Substitutions in a nanobody against a bacterial Trm112 family protein

The target, a bacterial Trm112 family protein: MHTKDLFYASLICPITRMPLKLMSQDQVQAINDKINHRAIVTLQKQTVTEIFTNGLTTEDGRYFYRIDDDIPILLPDEAMMES

The starting nanobody, numbered sequentially along its chain: QVQLVESGGGSVQAGGSLRLSCAASGNTFDIHTMGWFRQAPGKEREGVAALSVEIGRTYYADSVKGRFTVSLDNAKNTVYLQMNSLKPEDTALYYCAAMTLKPDPVTGRLRVYFYWGQGTQVTVSA

Here is the predicted structure of the unmutated complex.
Amino acid sequence: MHTKDLFYASLICPITRMPLKLMSQDQVQAINDKINHRAIVTLQKQTVTEIFTNGLTTEDGRYFYRIDDDIPILLPDEAMMES
Amino acid sequence: QVQLVESGGGSVQAGGSLRLSCAASGNTFDIHTMGWFRQAPGKEREGVAALSVEIGRTYYADSVKGRFTVSLDNAKNTVYLQMNSLKPEDTALYYCAAMTLKPDPVTGRLRVYFYWGQGTQVTVSA
Repeated sequence: MHTKDLFYASLICPITRMPLKLMSQDQVQAINDKINHRAIVTLQKQTVTEIFTNGLTTEDGRYFYRIDDDIPILLPDEAMMES
Repeated sequence: QVQLVESGGGSVQAGGSLRLSCAASGNTFDIHTMGWFRQAPGKEREGVAALSVEIGRTYYADSVKGRFTVSLDNAKNTVYLQMNSLKPEDTALYYCAAMTLKPDPVTGRLRVYFYWGQGTQVTVSA
């Protein structure tokens, strides 16, 4: 369990209002594999092409938010999803 | 900029209670979540309890659930940790923490910042 997970659980998805949780590295790798196969899109239906190292996801796994340089990107237009 | 000052640490026998306080000052309007971490000698720092300021939802580590209660006095910008049924394993340096969210002025993306107090020692003897 990551040291800050308890605090990250207080963050809320701007789309679904579900709590967010830190993605495991296995989850990140699975999504990065899908990014490499052009299977991940933004809410605006633009293909995501850049892999990431850390992220947050909803309880149901429907939306993903990258963490860039320890900064979670919690904008609806930056939300990632499986296509 | 957020400054955090803890108080209330001390020594107590197992089964006892302590109440920690953490007063926040500075740019407190940006605080999203406040709470407590602890670090015992030779161990990694771990989250203990957290409270979402806007909605008041509380979160606890499994090891303290049912024994510790986090609460907030918004008028005083002060978070508390009520620690009951203390065990020797609770012995640690307890840190207050605040997590803030601020928009990046260039990108508009939210930035998460953590602010830390100096820590207050809690010692639980058998």

All structures and changes in binding described here are computed predictions, and none has been measured.

Round 1: What does Met99→Leu/Arg111→Lys do to the starting design, the first parent? In the binder's CDR3, Met99 lies against target Phe7, Tyr8 and Leu11, and Arg111 against target Ile71.

Result: Predicted affinity falls, and the parent stays. The variant has no reliably modelled position on the target. Both substitutions keep their chemical class but change shape, and either could be responsible.

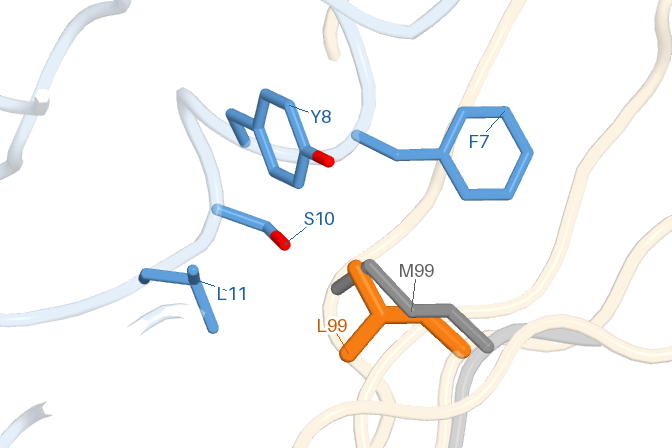
Met99→Leu beside target Phe7, Tyr8, Ser10 and Leu11, with the old side chain gray, the new one orange and target residues blue. These views use one predicted model apiece and draw its polar contacts as dashes; the text goes by what most predictions agree on, which may be fewer bonds.

Round 2: How does Thr33→Ser/Leu110→Met fare? Thr33, in CDR1, rests on target Phe7 and Ser10 and hydrogen-bonds to the serine. Leu110, in CDR3, meets target Leu74.

Result: The variant scores below the parent and is dropped. Its placement is uncertain. Serine keeps the hydroxyl but lacks a methyl group that may help cover Phe7, although the methionine could equally be the cause.

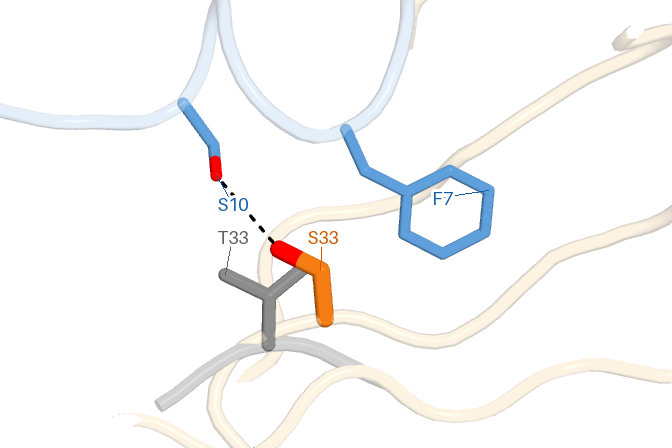
Thr33→Ser near target Phe7 and Ser10.

Round 3: What happens with Met99→Leu alone, at the binder's contact with target Phe7, Tyr8 and Leu11?

Result: Predicted binding is weaker, again without a dependable model of the complex, so Met99 stays. This substitution is enough to cause a loss. Flexible, unbranched methionine probably fits among these hydrophobic side chains better than branched leucine.

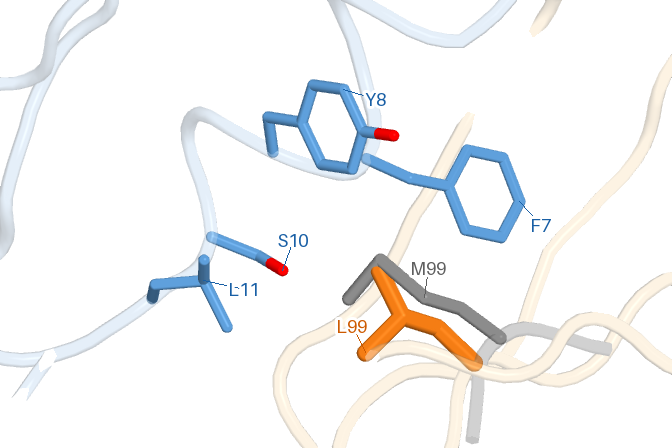
Met99→Leu with target Phe7, Tyr8, Ser10 and Leu11.

Round 4: What follows from Ser52→Asn/Leu110→Pro? Ser52, in CDR2, only grazes target Ser10, while Leu110 sits against target Leu74.

Result: Predicted affinity is higher, and this becomes the parent. Asn52 hydrogen-bonds to the backbone of target Ser10, and Pro110 rests on target Leu75. Binder Arg57 gains contact with target Pro19, while binder His32 leaves Ser10. The amide's longer reach and a stiffer CDR3 may both help, but their effects cannot be separated.

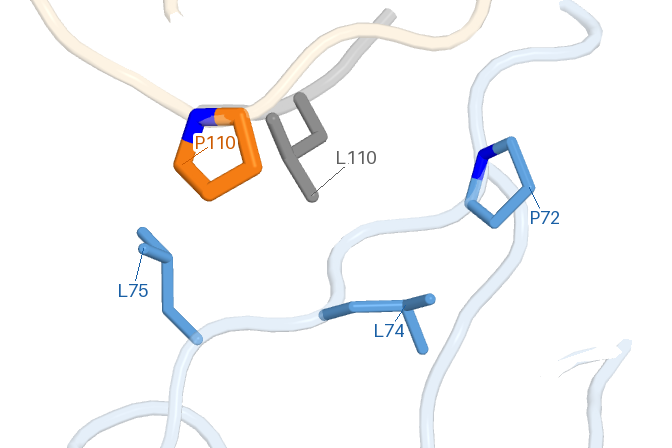
Leu110→Pro near target Pro72, Leu74 and Leu75.

Round 5: How does Tyr59→Trp/Leu101→Phe compare? Tyr59, in CDR2, covers Leu6, Ala9 and Ser10 on a target helix. Leu101, in CDR3, now just brushes target Leu74.

Result: It ranks lower, and neither substitution is kept. No trustworthy arrangement emerges. Tryptophan may be too bulky against the helix, though phenylalanine may also contribute.

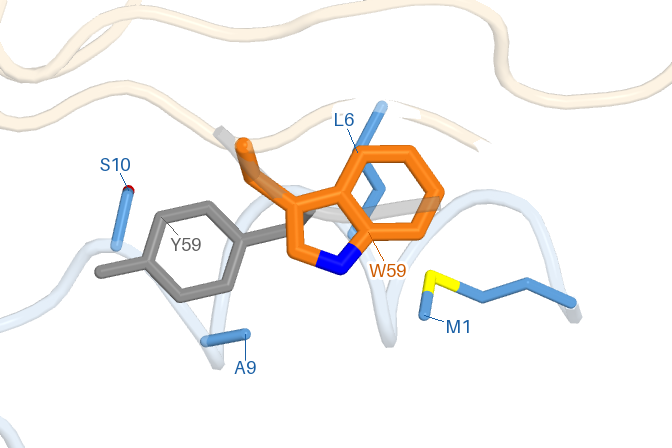
Tyr59→Trp with target Met1, Leu6, Ala9 and Ser10.

Round 6: What is the effect of Gly35→Gln? This CDR1 glycine makes only slight contact with target Phe7.

Result: Predicted affinity falls sharply, so glycine stays. The variant cannot be placed with confidence. The absence of a side chain probably leaves room for the Phe7 ring, which a long polar glutamine would crowd.

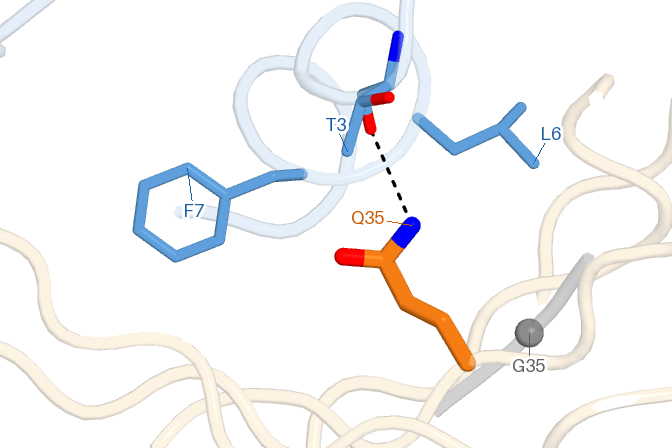
Gly35→Gln near target Thr3, Leu6 and Phe7.

Round 7: What does Asn52→Asp/Glu54→Asp do in CDR2? Asn52 holds the hydrogen bond to the target's Ser10 backbone, and Glu54 lightly touches target Arg17.

Result: Predicted binding is weaker, and the parent stands. Asp52 merely skims Ser10, and Asp54 has no lasting target contact. Binder His32 returns to Ser10, but binder Arg45, Arg57 and Tyr59 lose target Thr3, Pro19 and Leu6, respectively. Aspartate's side chain cannot donate a hydrogen bond as asparagine's can, which may explain part of the loss.

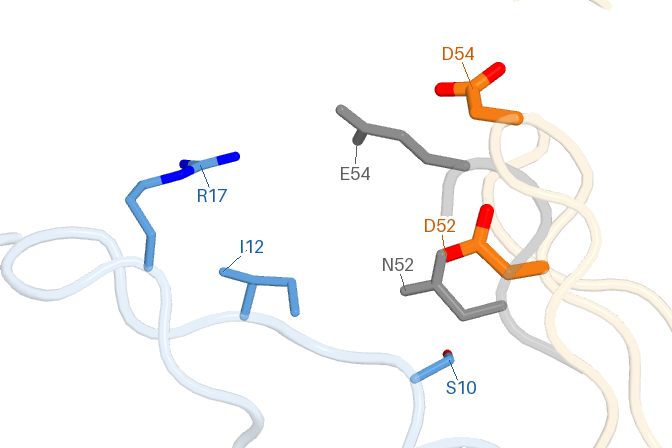
Asn52→Asp/Glu54→Asp with target Ser10, Ile12 and Arg17.

Round 8: Where does Tyr59→Arg/Phe114→Arg lead? Tyr59 lies over target Leu6, Ala9 and Ser10, and Phe114, in CDR3, over target Lys4, Phe7 and Tyr8.

Result: The variant scores far below the parent and is discarded. The complex is not reliably modelled. Both substitutions put positive charge against largely nonpolar surface, and Arg114 might also be repelled by Lys4.

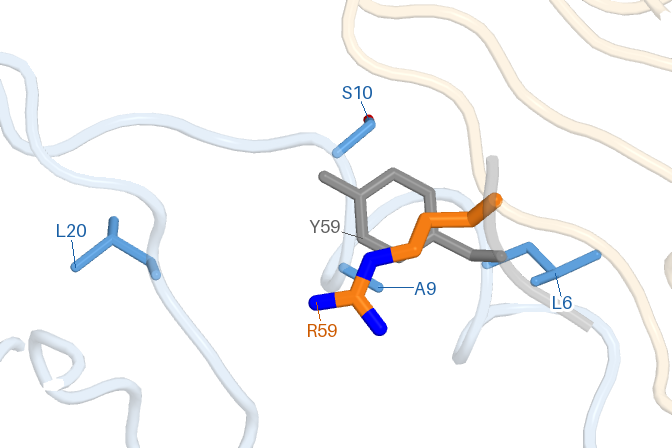
Tyr59→Arg beside target Leu6, Ala9, Ser10 and Leu20.

Round 9: What about Thr33→Glu/Leu101→Phe? Thr33 contacts target Phe7 and hydrogen-bonds to target Ser10, while Leu101 is in marginal contact with target Leu74.

Result: Predicted affinity is much lower, and both are dropped. No binding position is well supported. Burying glutamate's charge beside Phe7 is a plausible cost, but its share cannot be told from that of Phe101.

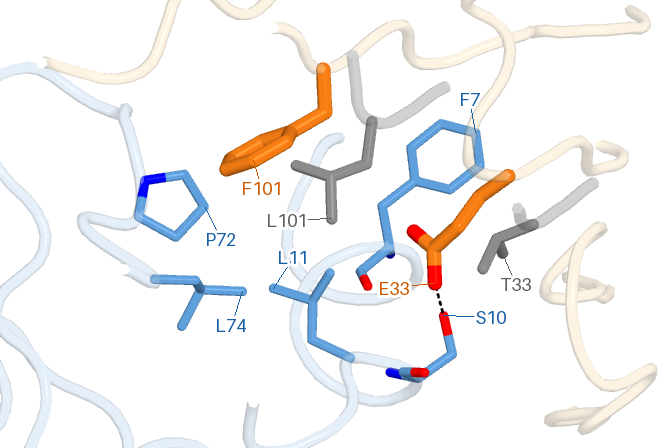
Thr33→Glu/Leu101→Phe with target Phe7, Ser10, Leu11, Pro72 and Leu74.

Round 10: How does His32→Asn fare? This CDR1 histidine leans on target Leu11.

Result: Predicted affinity rises, and Asn32 joins the parent. It only grazes target Ser10 and Leu11, so the contacts do not explain the gain.

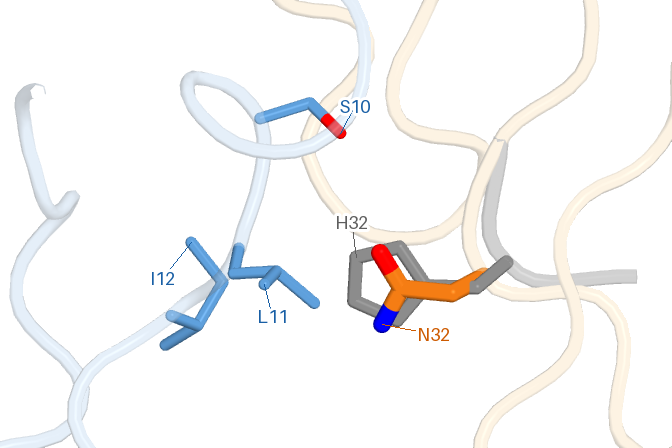
His32→Asn near target Ser10, Leu11 and Ile12.

Round 11: What does Glu54→Asp do by itself? In the current parent, Glu54 forms a salt bridge with target Arg17.

Result: The variant ranks lower, so Glu54 stays. Asp54 makes no persistent target contact, although binder Pro110 picks up target Leu74. The charge is the same, which suggests that aspartate, shorter by a carbon, cannot reach Arg17.

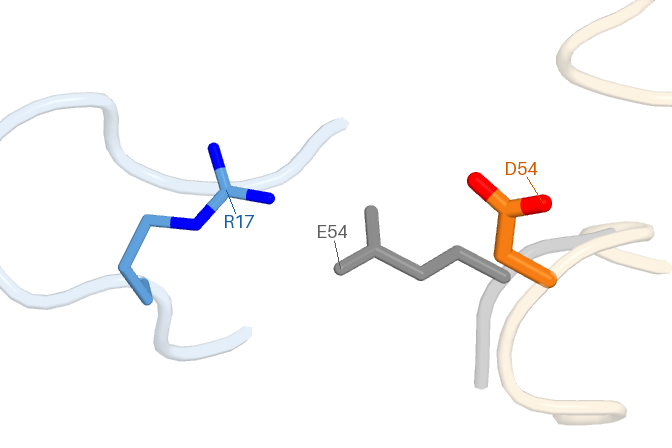
Glu54→Asp and target Arg17.

Round 12: What happens with Pro110→Gly, where the binder's proline rests on target Leu75?

Result: Predicted binding is weaker, and proline is retained. Gly110 only brushes target Ile71, Pro72, Ile73 and Leu75. Binder Arg109 gains a salt bridge with target Asp68, but that apparently does not offset the lost nonpolar surface and a probably looser loop.

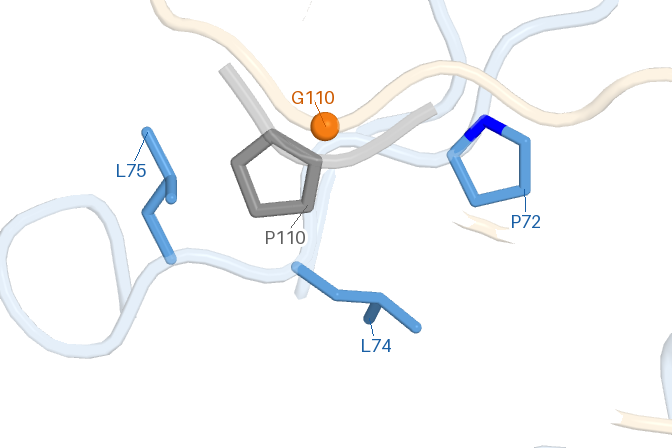
Pro110→Gly with target Pro72, Leu74 and Leu75.

Round 13: How does Arg57→Ser/Tyr59→Val compare? In CDR2, Arg57 touches target Pro19 and forms a salt bridge with the target's Glu59. The binder's Tyr59 covers target Leu6, Ala9 and Ser10.

Result: It scores above the parent and replaces it. Ser57 gives up arginine's contacts and just touches Ser10, while Val59 keeps all of tyrosine's partners. Binder Asn52 settles against Ser10 and Val112 against target Ile71, while binder Thr33, Ala50 and Arg109 lose packing with target Ser10, Leu6 and Leu75, respectively. Smaller side chains may let CDR2 sit better on the helix, though this round credits neither individually.

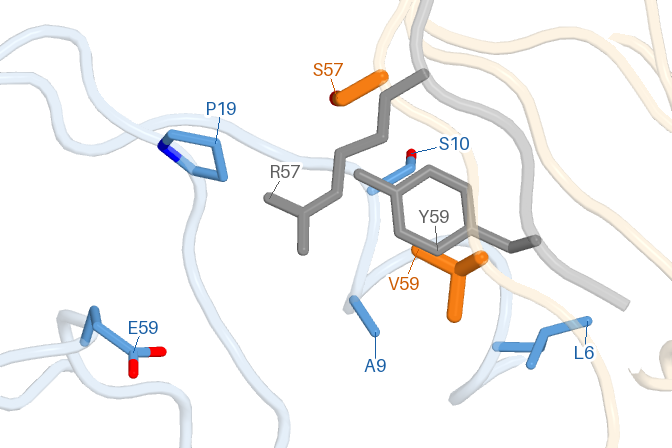
Arg57→Ser/Tyr59→Val with target Leu6, Ala9, Ser10, Pro19 and Glu59.

Round 14: What is the effect of Gly108→Val? This CDR3 glycine makes glancing contact with target Leu75.

Result: Predicted affinity falls steeply, and the parent is unchanged. The nanobody binds in a different modelled position, with Val108 making no steady target contact. Glycine may allow a backbone bend that valine resists.

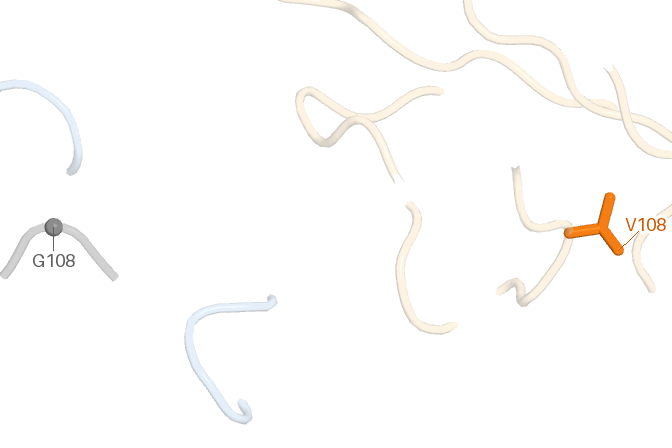
Gly108→Val with the old binder overlaid on the variant's pose, and no target residue near enough to draw.

Round 15: What does Ala50→Arg/Gly108→Arg do? Ala50, in CDR2, sits against target Phe7, and Gly108 is at the edge of target Leu75.

Result: Predicted binding is far weaker, so both are set aside. The variant's position is unresolved. Arginine probably crowds Phe7 at position 50, and losing Gly108 may again disturb the loop.

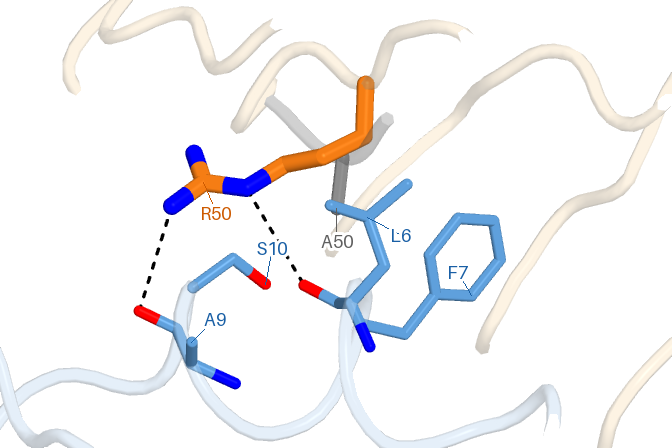
Ala50→Arg near target Leu6, Phe7, Ala9 and Ser10.

Round 16: What follows from Val59→Ile/Phe114→Ile? Val59 contacts target Leu6, Ala9 and Ser10, and Phe114 spans target Lys4, Phe7 and Tyr8.

Result: The variant ranks far lower and is dropped. Ile59 loses Ser10, and Ile114 keeps only Phe7. Binder Phe37 and Ala50 shift toward Leu6, from Lys4 and Phe7 respectively, and binder Thr33 replaces Asn52 in packing against Ser10. Hydrophobicity alone seems insufficient: the ring's breadth at 114, valine's compactness at 59, or both may matter.

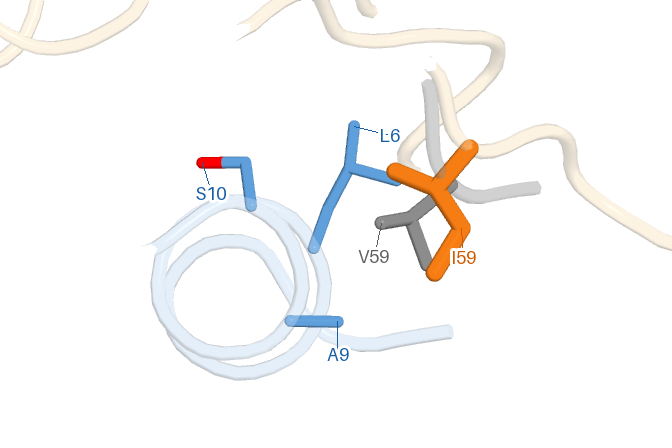
Val59→Ile with target Leu6, Ala9 and Ser10.

Round 17: What happens when Val59→Tyr restores the original residue against target Leu6, Ala9 and Ser10, with binder Ser57 still present?

Result: Predicted affinity is much lower, so valine stays. Tyrosine touches the same residues, but binder Asn52, Leu101 and Val112 lose packing with target Ser10, Leu74 and Ile71, respectively. Binder Thr33, Arg45 and Ala50 gain contacts with target Ser10, Thr3 and Leu6. Valine therefore matters in this background, perhaps because the larger ring shifts how the whole nanobody sits.

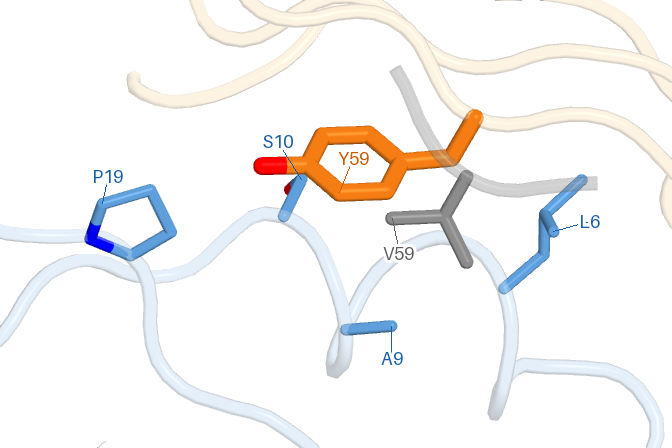
Val59→Tyr beside target Leu6, Ala9, Ser10 and Pro19.

Round 18: How does Leu101→Tyr fare? In this parent, Leu101 lies against target Leu11 and Leu74.

Result: Predicted binding is stronger, and Tyr101 is carried forward. It keeps both leucines, adds target Pro72 and hydrogen-bonds to the backbone of Pro72 and Leu74. The ring seems to suit the nonpolar patch while its hydroxyl satisfies the loop's backbone. Phenylalanine lacks that hydroxyl, but appeared only alongside other substitutions, so the comparison is inconclusive.

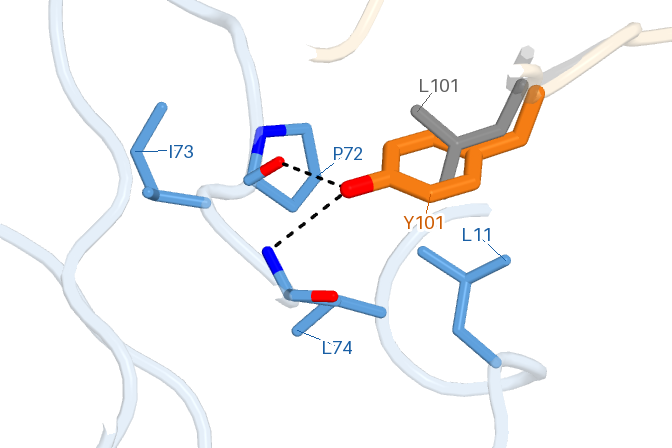
Leu101→Tyr with target Leu11, Pro72, Ile73 and Leu74.

Round 19: What does Ala97→Phe/Val112→Ala do in CDR3? Ala97 rests on target Phe7, and Val112 lightly touches target Tyr8, Ile71 and Pro72.

Result: The variant scores far below the parent and is not kept. Phe97 meets target Leu6 instead, and Ala112 meets Phe7. Binder Thr33 and Phe37 both lose Phe7, and binder Gly47 gains a backbone hydrogen bond with target Met1. The added ring may push Phe7 out of its pocket, though the smaller residue at 112 could contribute.

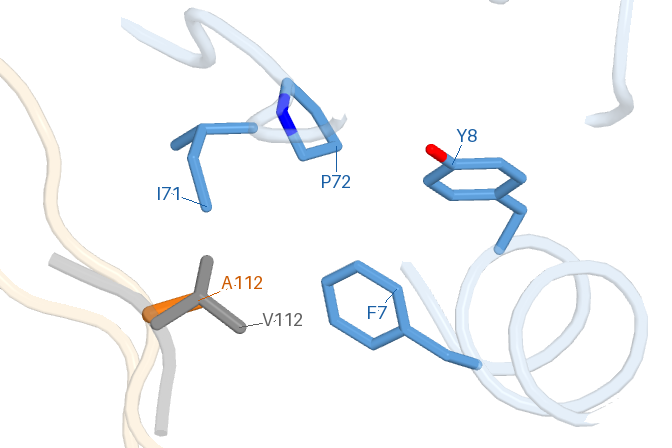
Val112→Ala near target Phe7, Tyr8, Ile71 and Pro72.

The best design comes from round 18 and carries His32→Asn/Ser52→Asn/Arg57→Ser/Tyr59→Val/Leu101→Tyr/Leu110→Pro. It ranks far higher than the start, and its interface is predicted with confidence.

Its sequence: QVQLVESGGGSVQAGGSLRLSCAASGNTFDINTMGWFRQAPGKEREGVAALNVEIGSTVYADSVKGRFTVSLDNAKNTVYLQMNSLKPEDTALYYCAAMTYKPDPVTGRPRVYFYWGQGTQVTVSA

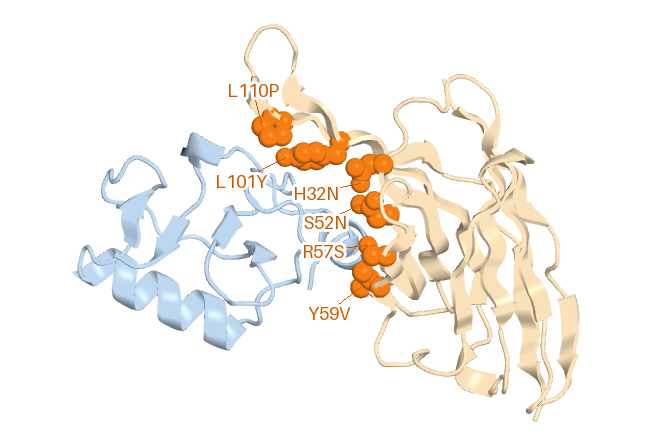
The whole final complex, with the target pale blue, the binder pale orange and side chains that differ from the start as orange spheres.

For this target, the predictions favor a close-fitting, mostly nonpolar pocket around its Phe7. Binder Thr33, framework Phe37, Ala50, Ala97, Met99 and Phe114 surround that ring. The preferred pattern is small residues at 35, 50 and 97, flexible methionine at 99 and an aromatic ring at 114, although the evidence for 50, 97 and 114 comes from paired substitutions.

Along the same target helix, they favor compact valine at binder position 59, with Thr33 and Asn52 hydrogen-bonding to target Ser10. Asparagine is preferred to histidine at 32, for unclear reasons. Nearby, binder Ile55 covers target Ile12, and position 54 needs glutamate's length to reach target Arg17.

On the target loop from Pro72 to Leu75, they favor binder Tyr101, for both packing and backbone hydrogen bonds, and Pro110 against target Ile73 and Leu75. Binder Arg109 adds a salt bridge to target Glu78. The predictions argue against bulk or charge around target Phe7, large side chains at binder position 59, shortening Glu54, and replacing Gly35 or Gly108, whose slight contacts understate their apparent importance.